Designing a minibinder against a HEAT repeat protein

Our target is a HEAT repeat protein from Actinomycetes.

Target sequence: MAKSQAELRAQLSDIEPDEHTYAGIGPEDVEALTALMHDEEGWLAARAVHALSRVDDGSARRAVRSAAESPRLEVAAAAASCAARLPGREADEVLARLLDDRRPAVRKVAVRSVTDRNASSLRRRVADLASSDDDPRIRDVAGRRSSSFTAD

Starting binder: MKTLKEIFLEPIEKYGSNAEQLIFVLTNYDVFLGEFDSKDPKELLKEIIKIMVEVLKELAKEGKYNVKKILKKAAEKDPDFKEVYKRIKKELQ

Structure prediction before any mutation:
């Protein structure tokens, strides 16, 4: 039975979430979670993205991908953090977009979220950022991240 | 012109209402503080650590956060934060 936005808000309110925080959330809850992703409170909007990323459902995955396009910093950053939960191609698409985000905080989370499991082109993109990013802090973190890749 | 403390507090006030968002702010401290002009990043880091300790002690007094657990999770999530974490942890005991 689908949970209401109020029920989901209450369930998702843990200061320090664990797997019980997300218990029983399924495909029937995607509509309400997508609405919460647009809630004015940043913590709830970000937490809704994390909840959506745990639902094995096409509509939930589409919602996470749409979060990557959000003008809200906390929502886009949550999408970057959650990208590993997406199927490999979708994860790569989300992270590729977020590596080009105009906001350095989003790009930093995206750089940290790229791993050896991601496409080699994405890992090369991170390596390129070590010299090409406009922000010296992003260049530094990209350099350190790219040096840790074992596959290329 | 904002002080270093104000620059660090602003993201916490805007985003840091739970552990996930506080970890986000802590692990992106350098980006949020990137507009602060400093020619010596090592000296800037020392000042930021002092400010982080001051702010985190106040958050711990409020009781809303388990600050030590949050810092440990941030260090586990971000290797670059691990060295910062070691210095902060020592100051928070």

Every structure and binding change here is computed by a model that evaluates predicted interfaces, and none is measured.

We begin with T27F, N28W, V31Q and K64I. On the binder's second helix, T27 hydrogen-bonds to target K108 and R112, N28 grazes the same area, and V31 rests on target P104 and A105. Loop residue K64 touches target I15. The variant scores far below the starting design, which remains our incumbent. The model cannot place it reliably, perhaps because bulkier side chains crowd the helix against the target.

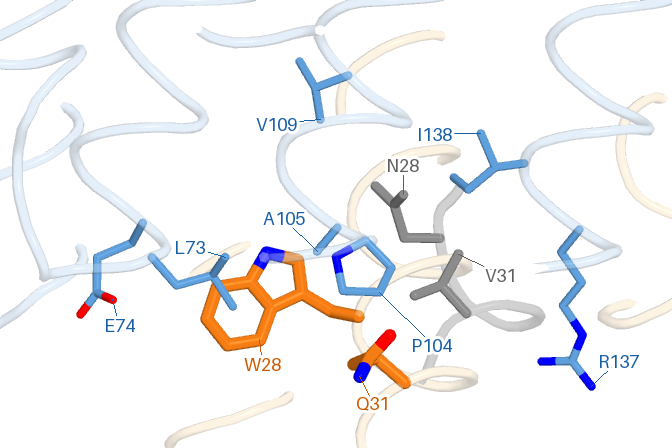
V31Q and N28W near target P104, A105 and V109, with old side chains gray, new ones orange and target residues blue. These views use one predicted model apiece and draw its polar contacts as dashes; the text follows the consensus of the predictions, so the two can differ.

Next come Y15K, F24Q, N28W and D78Q. Y15, on the first helix, touches target L73 and E74, while F24, on the second, covers target L73, A77 and V109. N28 makes only glancing contact, and loop residue D78 forms a salt bridge with target R112. The predicted effect is strongly negative. No dependable pose emerges, and stripping aromatic rings from a largely nonpolar patch is one plausible cause.

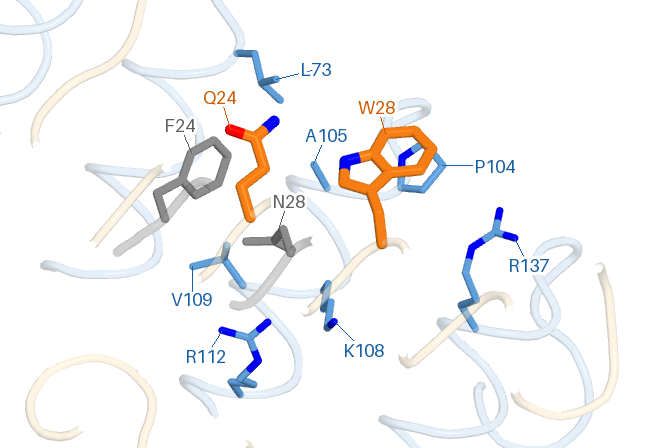
N28W and F24Q, overlaid on the earlier pose, near target L73, A105 and V109.

Now take N28Q, D30E, V31A and D78L. N28 skims the target, V31 meets target P104 and A105, and D30 and D78 pair with target K108 and R112, respectively. This is a much poorer predicted binder, with an uncertain placement. Shrinking the valine and removing an acid beside a basic surface could both contribute.

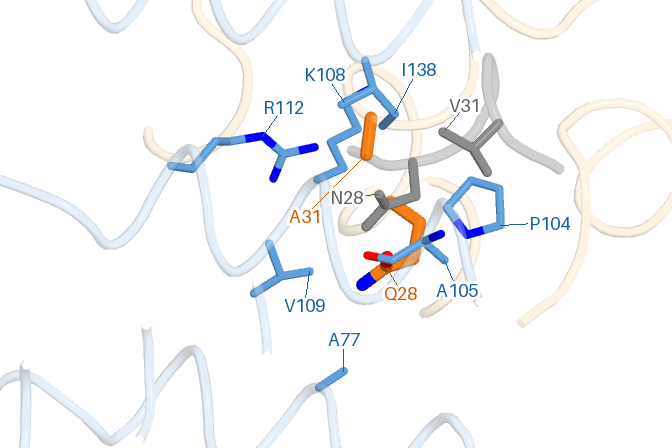
V31A and N28Q, overlaid on the earlier pose, near target P104, A105 and K108.

N18S and E20D sit around the start of the second helix. N18 touches target I15, and E20 lies against target P17, hydrogen-bonds to target Y22 and pairs with target R47. The variant is predicted to bind better and becomes the incumbent. S18 now meets target W43, while D20 retains only the salt bridge. Shorter side chains may fit this corner more comfortably, though we cannot separate their effects.

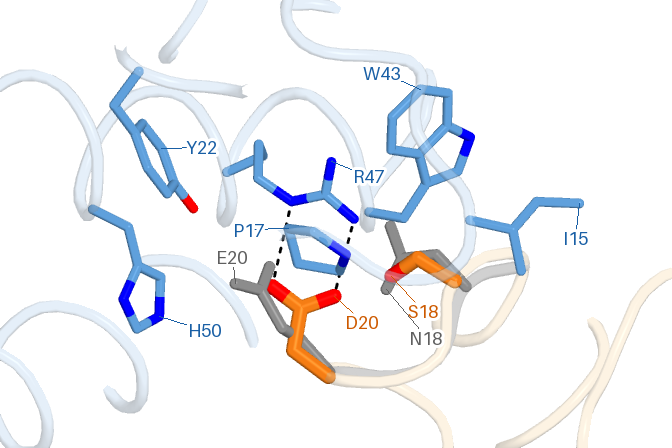
E20D and N18S with target I15, P17, Y22, W43 and R47.

Consider L59F and D80A. L59, on the third helix, has no lasting target contact, and D80, on the fifth, forms a salt bridge with target R144. The pair scores above the incumbent and is carried forward. A80 still touches that arginine without the charge pairing, binder D78 gains a bridge to target K108, and binder S17 and S18 leave target W43. These contacts do not clearly explain the gain.

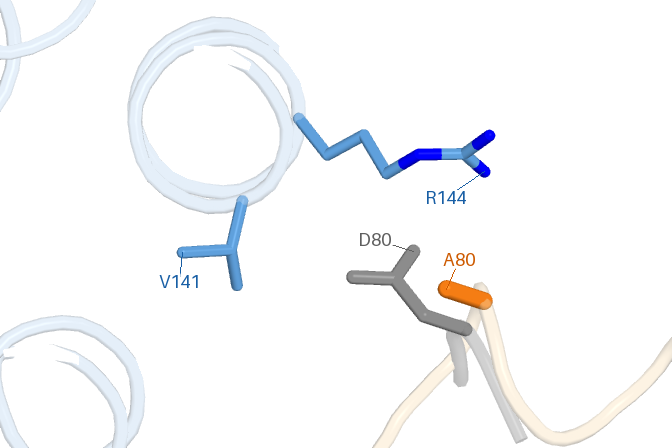
D80A with target V141 and R144.

F24Y and F32E alter the second helix's phenylalanines, which lie against target A77 and V109, and target L73, respectively. Together they are predicted to destabilize the complex greatly. The pose becomes unreliable, possibly because burying a hydroxyl or a charge against nonpolar side chains is costly.

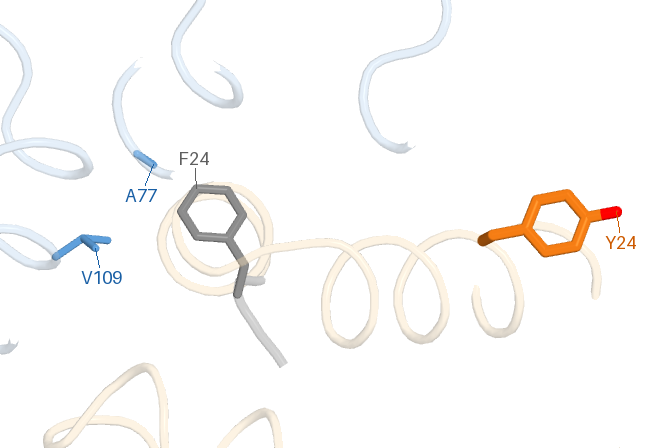
F24Y, overlaid on the earlier pose, with target A77 and V109.

With N28P and F32A, we replace the asparagine skimming target A105 and its neighbors, and the ring touching target L73. The variant scores far below the incumbent and cannot be positioned with confidence. Proline may distort the helix, and alanine cannot fill a ring's space.

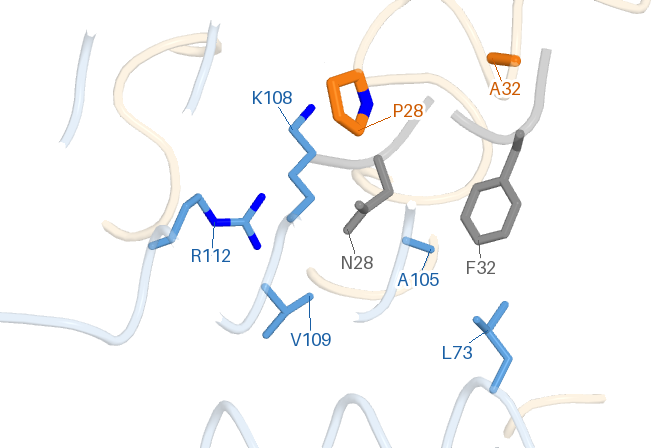
N28P and F32A, overlaid on the earlier pose, near target L73, A105 and V109.

Then we have P11K, K61E, K69R and A80D. P11 and K61, on the first and third helices, make no steady target contact. K69, on the fourth, pairs with target E16, and A80 touches target R144. The predicted effect is positive, and we keep all four. R69 both lies against target E16 and pairs with it, and D80 restores its salt bridge, though some contacts elsewhere come and go. Charge matching may help, but position 80 has now changed in both directions in improved variants, so its contribution is unclear.

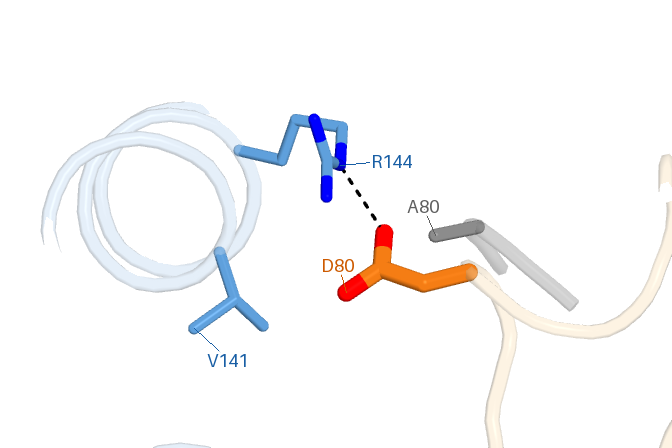
A80D beside target V141 and R144.

The next variant combines S17P, Q21F, N28F and K73E. Loop residue S17 and second-helix Q21 touch target W43, N28 brushes target A105, K108 and V109, and fourth-helix K73 pairs with target E16. It is predicted to bind much worse, and no trustworthy pose results. Crowding at position 28 or repulsion between glutamates could be responsible.

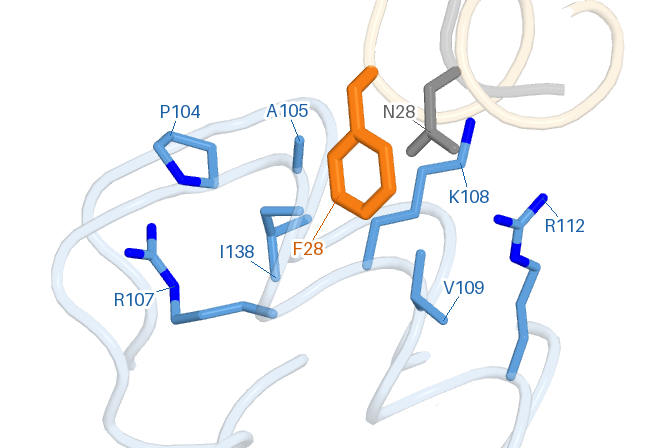
N28F, overlaid on the earlier pose, near target A105, K108 and V109.

What about Q21S and F32Y? Q21 rests on target W43, and F32 on target L73 and A105. The predicted effect is large and negative. S21 hardly reaches the tryptophan, and Y32 has no stable target contact. Lost packing at either site is a likely reason.

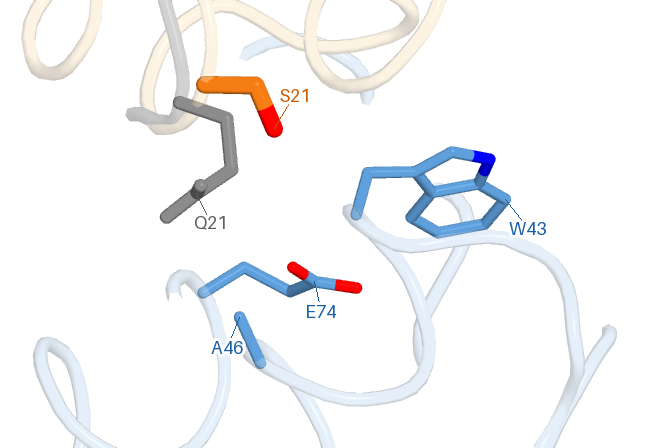
Q21S with target W43, A46 and E74.

Q21M and D30F replace the glutamine against target W43 and the aspartate paired with target K108. This variant scores below the incumbent. M21 keeps its contact, while F30 lies against target K108 and R137 and hydrogen-bonds to the latter through backbone. Other contacts shift, with binder Y15 leaving target L73. The new packing may not make up for the lost charge pair.

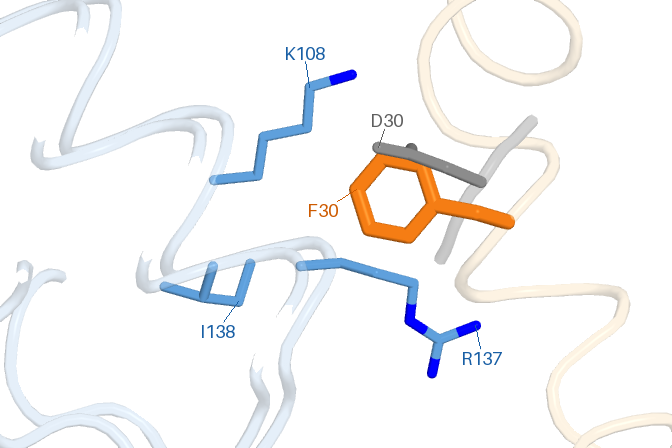
D30F with target K108, R137 and I138.

We turn to Y15F, D30T, F32L and Y65E. Y15 touches target L73 and E74, D30 pairs with target K108, F32 meets target L73 and A105, and loop residue Y65 leans on target I15. We get a far poorer predicted binder, whose position is unresolved. Giving up a salt bridge and aromatic surface together may be too much.

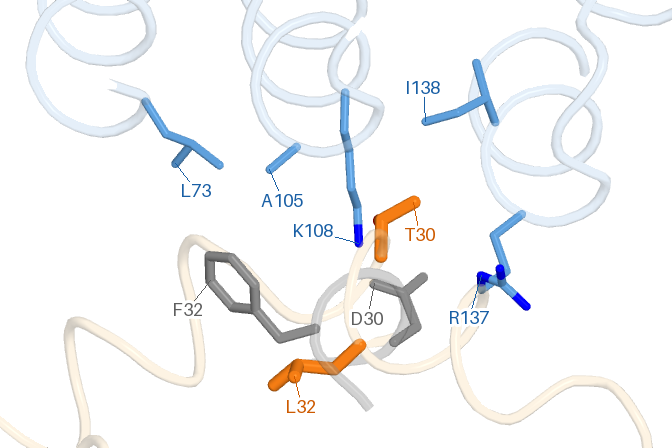
D30T and F32L, overlaid on the earlier pose, near target L73, A105 and K108.

In L45E and R69K, the third-helix leucine has no persistent target contact, while the arginine lies along target E16 and pairs with it. The pair is predicted to destabilize the complex substantially. K69 keeps the salt bridge but loses the packing. Since earlier incumbents carried that lysine, we might suspect that E45 disturbs the binder's own fold, though nothing here isolates it.

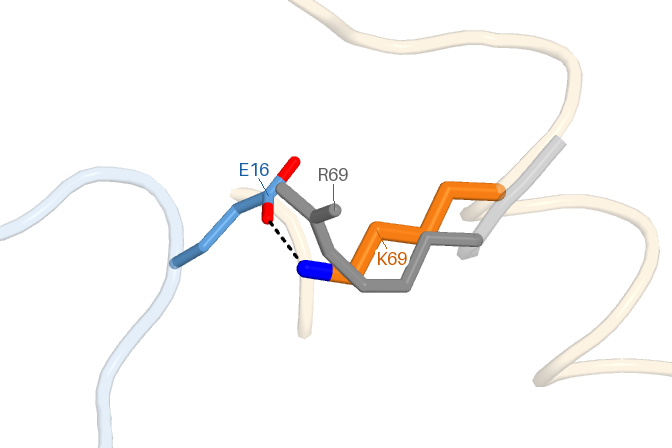
R69K beside target E16.

F24L and K73L change the ring spanning target L73, A77 and V109, and the lysine paired with target E16. The variant is predicted to bind worse. L24 reaches only target A77, and the binder's new L73 makes no steady target contact. Reduced nonpolar coverage and the missing salt bridge probably share the cost.

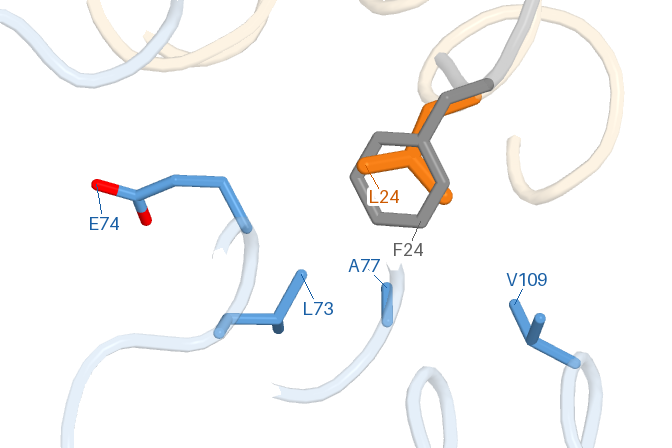
F24L with target L73, E74, A77 and V109.

Now come T27Y, N28M, G34D and D80Y. On the second helix, T27 has a backbone hydrogen bond with target K108, N28 grazes that region, and G34 just reaches target R137. D80 pairs with target R144. The variant scores far below the incumbent and has no credible placement. All four side chains grow, so crowding is a reasonable guess.

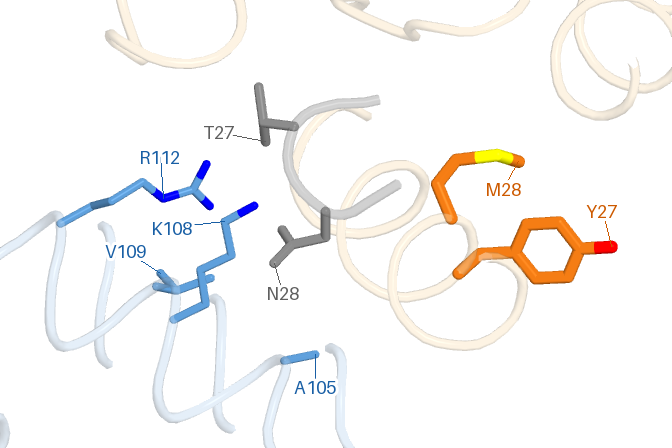
T27Y and N28M, overlaid on the earlier pose, near target A105, K108 and R112.

Take L4Y and K77E. L4, on the first helix, has no regular target contact, and K77, on the fourth, brushes target S81. This is a better predicted binder, and it becomes the incumbent. Y4 still makes no steady contact, while E77 lightly touches target R112. Reversing the charge may suit that basic neighborhood, but such faint contacts explain little.

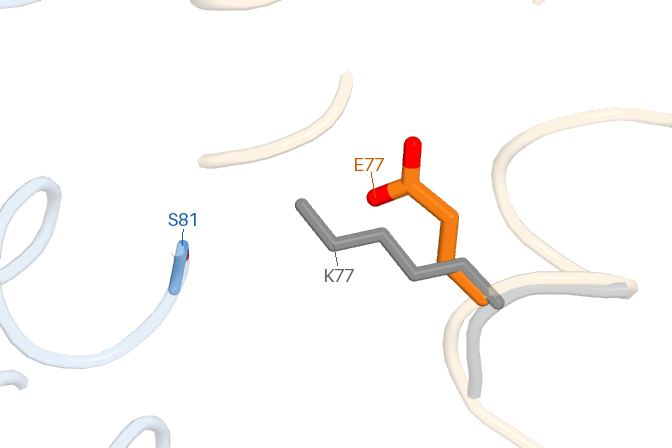
K77E with target S81.

That variant is the best overall, with a confidently modelled interface and far better predicted binding than the start. It carries L4Y, P11K, N18S, E20D, L59F, K61E, K69R and K77E.

Final binder: MKTYKEIFLEKIEKYGSSADQLIFVLTNYDVFLGEFDSKDPKELLKEIIKIMVEVLKEFAEEGKYNVKRILKKAAEEDPDFKEVYKRIKKELQ

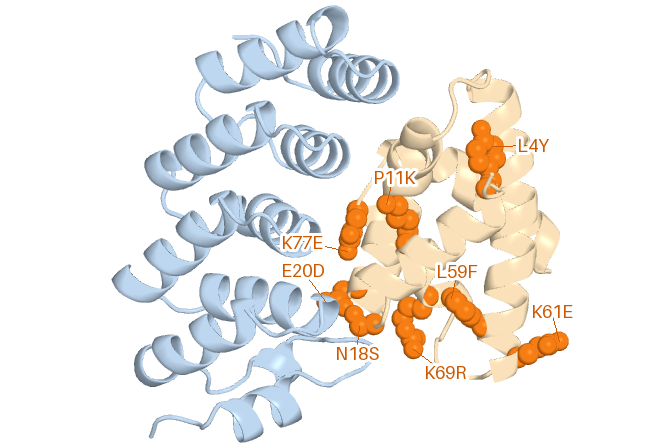
The final complex, with the target pale blue, the binder pale orange and side chains that differ from the start as orange spheres.

So what does this target want? Substitutions always came in groups, so no single position is proven, but the predictions favor a nonpolar center. Binder F24, V31 and F32 cover target L73, A77, P104, A105 and V109, with binder Y15 alongside and Q21 against target W43. At one edge, binder A19 makes a backbone hydrogen bond with target I15, which binder K64 and Y65 also touch.

Around this center, they favor complementary charges: binder D20 for target R47, D30 for target K108, D78 for target R112, and R69 and K73 for target E16. Binder D80 pairs with target R144, although alanine also appears there in an improved variant.

They also favor keeping binder T27, which hydrogen-bonds to target K108 and R112, and N28, since every variant replacing that asparagine scores far lower despite its faint contacts. Avoid bulk or proline in that stretch, smaller or more polar replacements for F24 and F32, and probably a charge at binder position 45. The predicted gains come from the rim and from positions away from the target, with the central side chains left intact.